# A nanobody against an archaeal glucose-6-phosphate isomerase

Target, glucose-6-phosphate isomerase from the DPANN group: MTDYKSTIRKFEKGYEKKGTRKLKDIKDRFIDGKEVENILKEEGNLEVYETFTKSFSPMKLTLTVVNPGKVGKEFYLTKGHVHKNRTPEFYILLEGMGSLVLQKAGKSKEVKLKKGKIALISEGWAHRLTNTGRKKLKVLTIYHENSKPDYNLKFKKRITKK

Starting nanobody: QVQLQESGGGLEQPGGSLRLSCATSGVTSMLLLIGWYRQAPGKQRELVATFYESGPTKYADFVEGRFTISRDNAKNTVYLQMNGLRPEDTAVYYCHAMGLVLERLSVENYWGQGTQVTVSS

Computed backbone of the complex, before any changes:
């Protein structure tokens, strides 16, 4: 199993575009909005995840780093989207433990990410990462540079600690 | 090192057919996509058709159902079946692939040398 730690650090320092999402930015994505407000008051506007993007035309590579944590019993997650132009996206687990929540036309499923395996998100599937582990989740995604994400959706399936 | 070798170009009449082949070798990691571009004299290189690994096939609008991309994994070869050829299809056709390089978290583009397709008026 290849160790990506040094390569990840190089990617994190050599990015072209960085994104950051804190609890306030995505509070509507969690079931328990009251708990988000409690965390904001007591611990602050905690960082949920970062994204680091580099272009390799016609593709883009994004490293997504999701912090460990929960809102109530719900694990930290990404905002989630579907591609308006119906392009696929590859997901590759580099570090940590996590799942993809996939949704299309009333169907929802969880796909647990496995190191050494590439998950392909077929066009039309809405998708969202969830960090189910105790360490940072680091996932590489690869998609066409003309992908047009649509964040105007809600996910039915939730990933919670039992 | 990934290498791409095209063949099957030639001279054809309008309405005719040609089958282009792209033999691949030296693939040591996942190819994210493989397909065909073309470049007519004085024009920019443009996408014709592509396969995504384990994903859909994409065609440029100008193909209008006339071309079909396919592959034979046993022969490591990708094909472009070109039917209903028109004079405006005259171009050098290039095989293109993009490979994932996980040890650098990057991708690489690979191009063949091209094969000429000429459709007489």
């Amino acid at each position: 199993m290849t160790d990506y730690k040094s390569t990840i650090r190089k990617f994190e320092k050599g990015y072209e575009k960085k994104g950051t999402r804190k609890l306030k930015d995505i509070k509507d994505r969690f079931i328990d909005g009251k708990e988000v407000e409690n965390i904001l008051k007591e611990e602050g506007n905690l960082e949920v995840y970062e994204t680091f993007t580099k272009s390799f035309s016609p593709m883009k590579l994004t490293l997504t780093v999701v912090n460990p944590g929960k809102v109530g019993k719900e694990f930290y997650l990404t905002k989630g989207h579907v591609h308006k132009n119906r392009t696929p996206e590859f997901y590759i687990l580099l570090e940590g433990m996590g799942s993809l929540v996939l949704q299309k036309a009333g169907k929802s499923k969880e796909v647990k990410l496995k190191k050494g395996k590439i998950a392909l998100i077929s066009e039309g599937w809405a998708h969202r990462l969830t960090n189910t582990g105790r360490k940072k989740l680091k996932v590489l995604t690869i998609y066409h540079e003309n992908s047009k994400p649509d964040y105007n959706l809600k996910f039915k399936k939730r990933i919670t600690k039992k | 090192q990934v290498q791409l070798q095209e063949s099957g170009g030639g001279l054809e009449q309008p309405g005719g057919s040609l089958r282009l082949s792209c033999a691949t070798s030296g693939v040591t990691s996942m190819l994210l996509l493989i397909g065909w571009y073309r470049q007519a004299p004085g024009k920019q290189r443009e996408l014709v058709a592509t396969f995504y690994e384990s994903g859909p096939t994409k065609y440029a609008d100008f193909v209008e159902g006339r071309f079909t991309i396919s592959r034979d994994n046993a022969k490591n070869t990708v094909y472009l079946q070109m039917n209903g050829l028109r004079p405006e299809d005259t171009a050098v056709y290039y095989c293109h692939a993009m490979g994932l390089v996980l040890e650098r978290l990057s991708v690489e583009n690979y191009w063949g040398q091209g094969t000429q397709v000429t459709v007489s008026s």

The site spans a target helix bearing Thr7, Ile8 and Phe11, strands bearing Phe56, Met59, Leu61, Phe90, Ile92 and Ile142, and loops bearing Pro58, Pro88 and Ile118. The nanobody's CDR1 and CDR2 lie near target Phe90, while CDR3 reaches across the strands to the helix. Both chains are numbered sequentially, without an antibody numbering scheme.

All structures and binding outcomes here are computed predictions, not measurements. Each mutant is compared with the parent sequence, meaning the best design so far, and mutations always refer to the binder.

## CDR2 and the tip of CDR3

The first mutant, Y52E, L102F and E103L, is a large predicted regression from the parent sequence. In the parent, Tyr52 rests on target Pro88, Leu102 meets target Ile92, and Glu103 forms a backbone hydrogen bond with target Thr7. The mutant cannot be placed reliably, so the cause is unresolved.

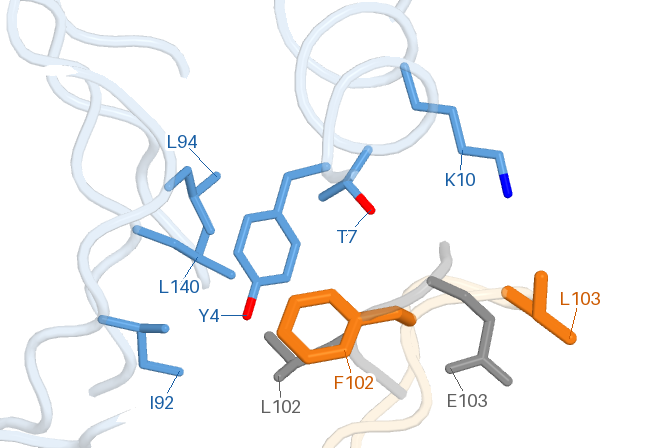
L102F and E103L near target Tyr4, Thr7 and Ile92, with old side chains gray, new ones orange and target residues blue. These views use one predicted model apiece and draw its polar contacts as dashes; the text follows the consensus of the predictions, so the two can differ.

The binder is next changed by Y52D, and predicted binding is enhanced. Asp52 gives up the ring's contact with target Pro88 and finds no consistent partner, so the contacts do not explain the gain. This mutant becomes the parent sequence.

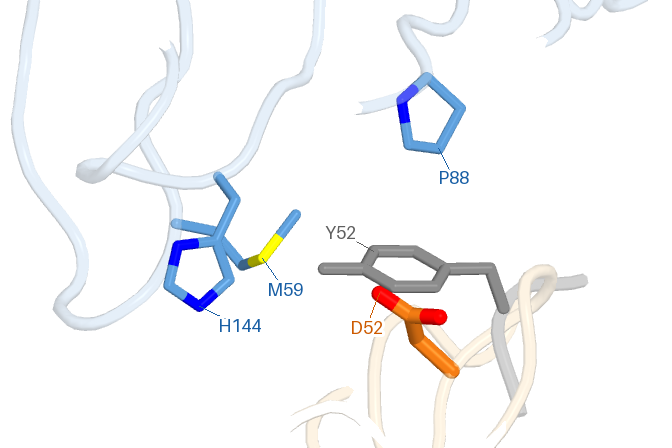
Y52D beside target Met59, Pro88 and His144.

## CDR1 and its neighbouring loops

With L32Y, R104H and L105N introduced, predicted affinity falls sharply. The parent's Leu32 lies against target Met59 and Ile142, Arg104 grazes target Thr7, and Leu105 nestles among target Thr7, Ile8, Phe11 and Leu94. No dependable complex emerges. Polar asparagine plausibly suits that greasy pocket poorly, though it is not tested alone.

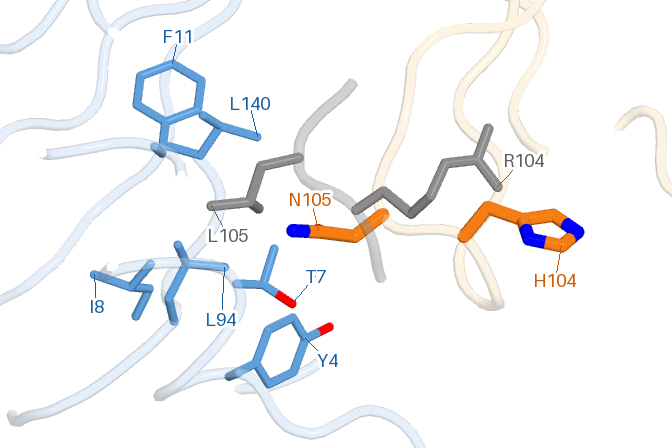
L105N and R104H, overlaid on the parent's pose, near target Thr7, Ile8, Phe11 and Leu94.

Once M30G, L33I and E103S are introduced, the modelled interaction weakens. Gly30 loses methionine's contacts with target Phe90 and Ile118. Ile33 keeps target Pro58 and adds Met59, while Ser103 retains the bond to target Thr7, which needs only the backbone. The lost methionine packing is the likeliest cost.

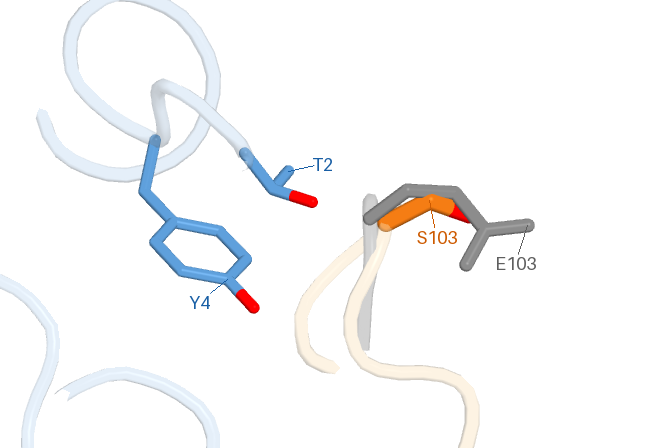
E103S near target Thr2 and Tyr4.

With M30S, L32D and L102F, predicted binding weakens greatly, and the binder's position becomes uncertain. Met30 and Leu32 had covered nonpolar target residues, where serine offers little and aspartate would be costly to bury. Phenylalanine may also crowd Leu102's place against target Tyr4 and Ile92.

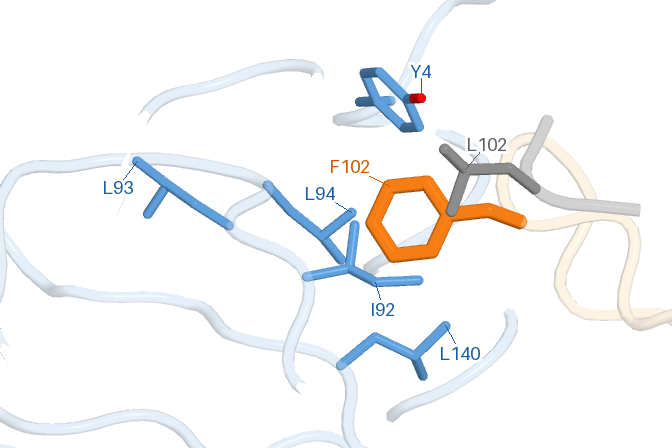
L102F, overlaid on the parent's pose, near target Tyr4, Ile92 and Leu94.

The mutant carrying L32F, S54T and L100P falls far behind the parent sequence in predicted binding. Phe32 adds target Phe90 to leucine's partners, Thr54 sits more firmly on target Pro88, and Pro100 still meets target Ile142, although Met98 leaves target Met59. These contacts hardly explain the drop; proline may strain CDR3.

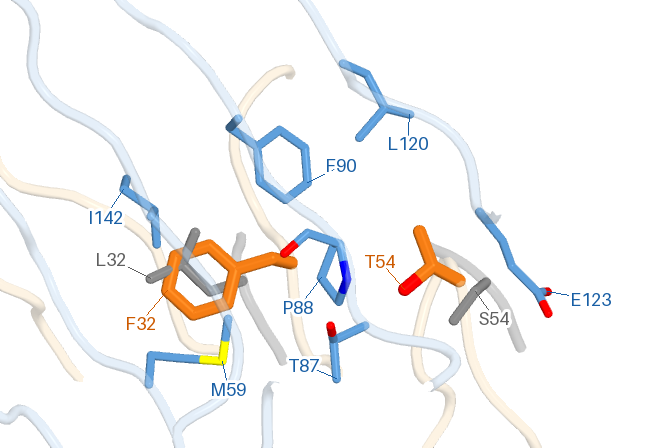
L32F and S54T near target Met59, Pro88, Phe90 and Ile142.

Changing the binder by L33H alone severely impairs predicted binding. Leu33 rests on target Pro58, whereas the histidine mutant has no trustworthy placement. A rigid, polar ring probably fits this spot less well than an aliphatic side chain.

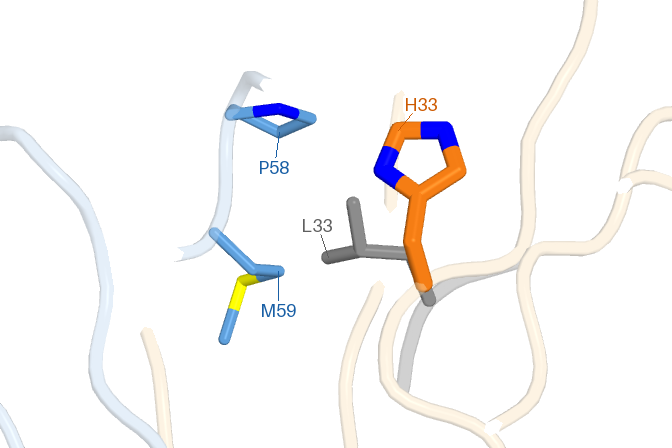
L33H, overlaid on the parent's pose, beside target Pro58 and Met59.

## The strand face around target Phe56 and Met59

With E103K, S106Y and V107I introduced, computed affinity drops steeply. In the parent, Ser106 and Val107 share target Phe56, and Val107 also reaches target Leu61. The mutant yields no reliable complex, so the charge reversal at 103 cannot be separated from the added bulk.

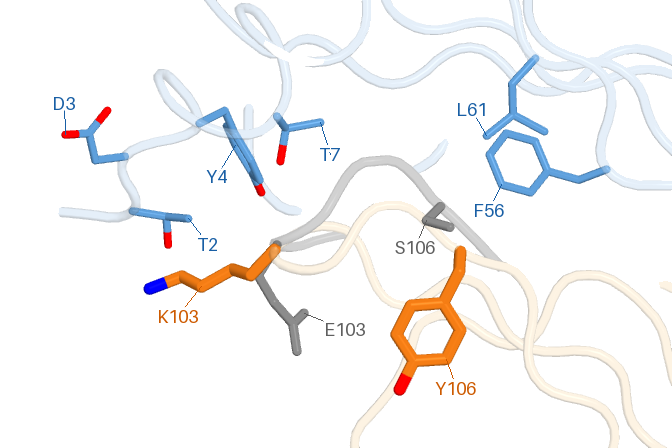
E103K and S106Y near target Tyr4, Thr7 and Phe56.

Once L33I, E53G and V107I are introduced, the predicted interaction strengthens. Ile33 and Ile107 keep their predecessors' partners and both add target Met59, which Met98 releases. Gly53 gives up target Phe90 and only brushes target Pro88 and His144. Removing a carboxylate from an aromatic surface may help, as may the new packing, but neither is isolated. All three mutations pass into the parent sequence.

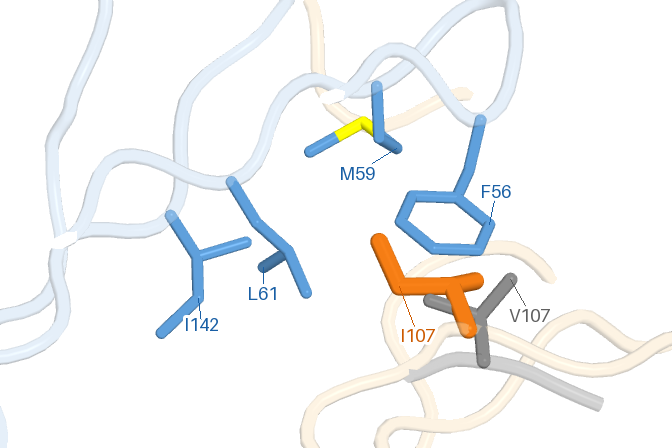
V107I among target Phe56, Met59, Leu61 and Ile142.

With D52Y, G99R and I107V, predicted binding improves, and this mutant becomes the parent sequence. The binder shifts on the target. Where Asp52 made only glancing contacts, the restored Tyr52 covers target Pro88, Phe90 and Leu120. Val107 trades target Met59 for Ile142, and Arg99, like the glycine, has no consistent partner.

Elsewhere, Leu32 moves from target Ile142 to Ile118, Ile33 moves from target Pro58 to Phe90, and framework Tyr37 takes up Pro58. Met30 leaves target Phe90. Since removing Tyr52 helped earlier, its value appears to depend on its neighbours and the pose.

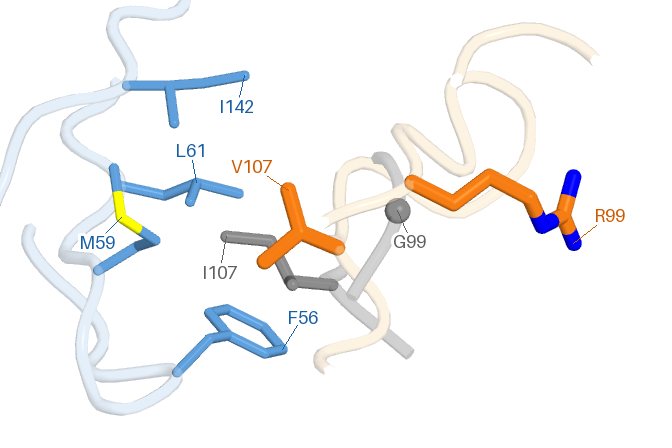
I107V and G99R, with target Phe56, Met59, Leu61 and Ile142.

## The Phe90 patch and the helix pocket

The mutant with I33V, Y52I and L105T is a large predicted step back from the parent sequence. Val33 loses target Met59 and Phe90, Ile52 loses target Pro88, and Thr105 loses target Ile8 and Leu94 while picking up Lys10. The binder shifts, and Tyr37 loses target Pro58 and its hydrogen bond to target His144. The smaller side chains probably underfill their sites.

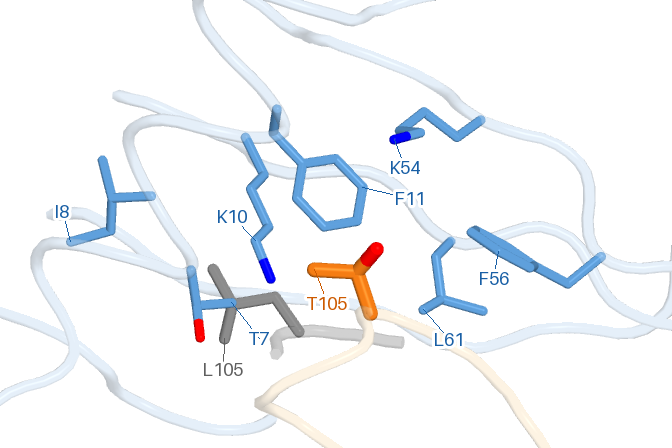
L105T near target Thr7, Ile8, Lys10 and Phe11.

The binder is then changed by M98F alone, with severe impairment of predicted binding. Phe98 keeps methionine's partners, target Met59 and Ile142. However, although Leu100 gains contacts, Leu32 loses target Phe90 and Ile118, and Ile33 loses target Met59. The stiff ring seems to displace CDR1 where flexible methionine accommodates it.

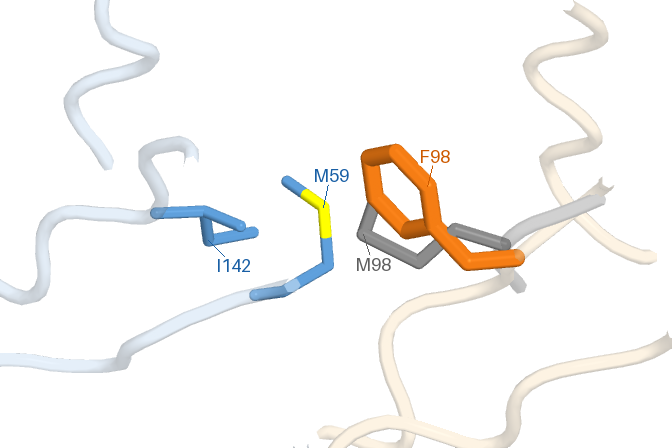
M98F beside target Met59 and Ile142.

With L32M, Y52W and N109V introduced, predicted affinity holds about steady, and the parent sequence is retained. Met32 keeps target Phe90 and Ile118, while Trp52 keeps target Pro88 and Phe90 and swaps Leu120 for Met59. Val109 stays on target Pro58 but cannot make asparagine's hydrogen bonds to the backbone of target Phe56 and Ser57. Lys58 gains a bond to the backbone of target Arg86, so gains and losses may cancel.

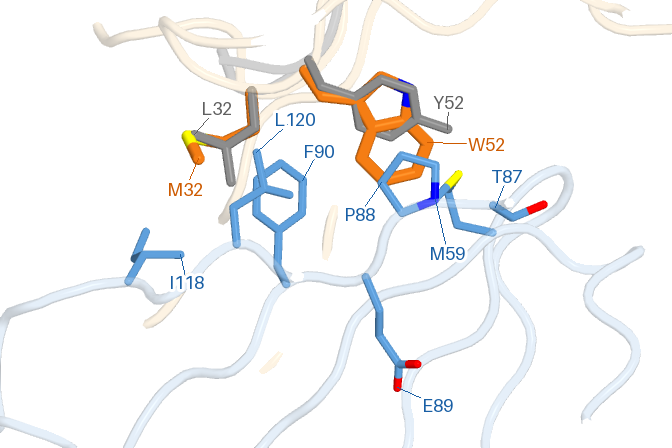
Y52W and L32M near target Met59, Pro88, Phe90 and Ile118.

Once M30F, Y52P and V107I are introduced, the modelled interaction weakens greatly. Phe30 engages target Ile92 and Ile118, and Ile107 exchanges target Ile142 for Met59. Pro52, however, only skims target Phe90, while Leu32, Ile33 and Tyr37 each lose a partner. Losing the tyrosine ring in this pose may outweigh the new packing.

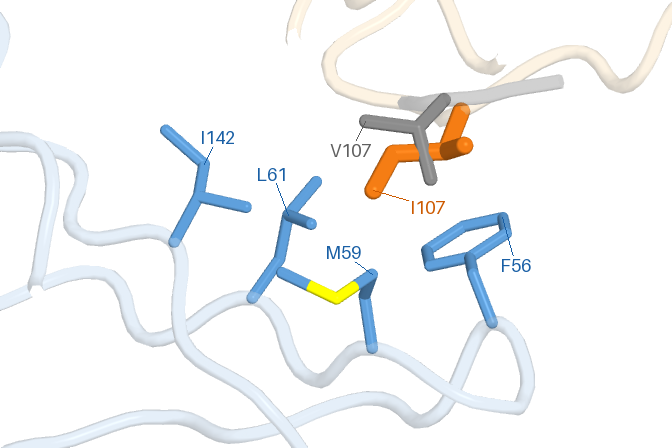
V107I near target Phe56, Met59, Leu61 and Ile142.

With L102V, S106D and V107Y, predicted binding declines sharply. Val102 leaves target Ile92 for Leu140, and Asp106 largely withdraws from target Phe56. Tyr107 hydrogen-bonds to that residue's backbone and meets target Met59, but loses target Leu61 and Ile142. The binder shifts and sheds CDR1 contacts, perhaps because tyrosine is too large for valine's recess.

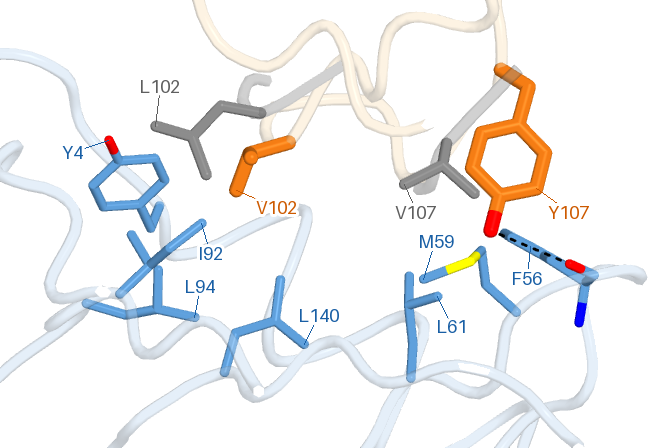
V107Y and L102V near target Tyr4, Phe56, Leu61 and Ile92.

The mutant bearing I33Q, Y52L and L102I regresses far below the parent sequence in predicted binding. Leu52 keeps tyrosine's partners, but Gln33 loses target Met59 and Phe90, and Ile102 trades target Ile92 for Leu94. Tyr37 and His96 both leave target Pro58. Polar glutamine at a nonpolar spot is a plausible contributor.

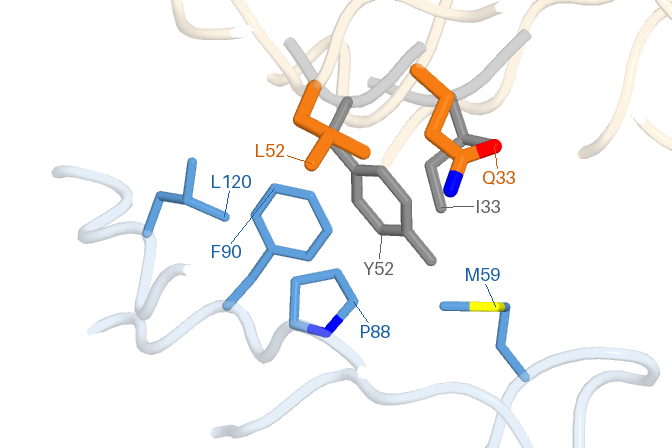
Y52L and I33Q near target Met59, Pro88, Phe90 and Leu120.

When the binder is changed by M30V, L105F and N109Q, predicted binding is heavily impaired. Val30 loses a marginal contact with target Ile118, and Gln109 keeps the backbone bond to target Ser57 but not to Phe56. Phe105 adds target Tyr4 and Leu140 to leucine's partners, yet Leu32, Ile33 and Tyr37 lose contacts. Extra bulk at the helix may lever the far side away.

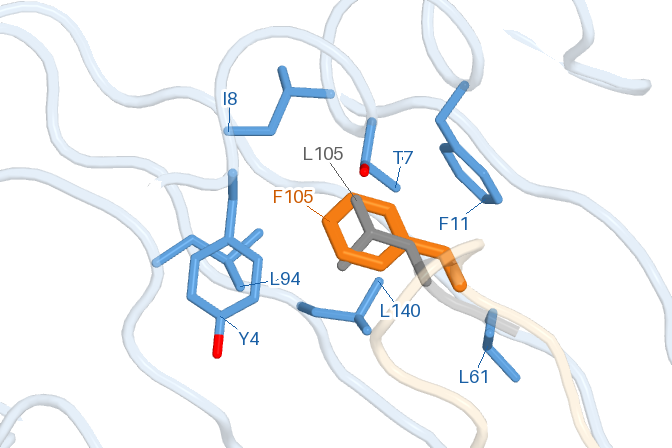
L105F among target Tyr4, Thr7, Ile8, Phe11, Leu94 and Leu140.

## What the target asks of a binder

The best design comes from the D52Y, G99R and I107V mutant and differs from the start by L33I, E53G and G99R. It is predicted to bind far better than the start, with a confidently modelled interface.

Final nanobody: QVQLQESGGGLEQPGGSLRLSCATSGVTSMLLIIGWYRQAPGKQRELVATFYGSGPTKYADFVEGRFTISRDNAKNTVYLQMNGLRPEDTAVYYCHAMRLVLERLSVENYWGQGTQVTVSS

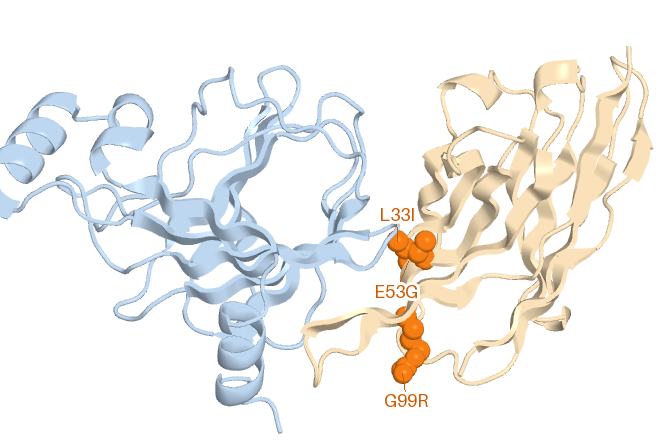
The final complex, with the target pale blue, the binder pale orange and side chains that differ from the start as orange spheres.

The predictions favor closely fitted nonpolar side chains. In CDR1, Leu32 and Ile33 cover target Phe90, Ile118 and Met59. In the final pose, an aromatic residue at binder position 52 suits target Pro88 and Phe90. In CDR3, flexible Met98 meets target Met59 and Ile142, Leu100 and Leu102 cover target Ile92, Leu105 fills the helix pocket, and compact Val107 sits by target Phe56 and Leu61.

Polar contacts complete the interface: Tyr37 with target His144, Lys58 in a salt bridge with target Glu123, and Asn109 with the target backbone, though the last appears replaceable.

The clearest things to avoid are histidine at binder position 33 and phenylalanine at 98, each tested alone. Evidence from combined mutations also argues against polar residues at 32, 33 and 105, and against rings at 102, 105 and 107. Above all, the predictions favor side chains that fit without dislodging their neighbours, since a local gain in contact often accompanies losses elsewhere.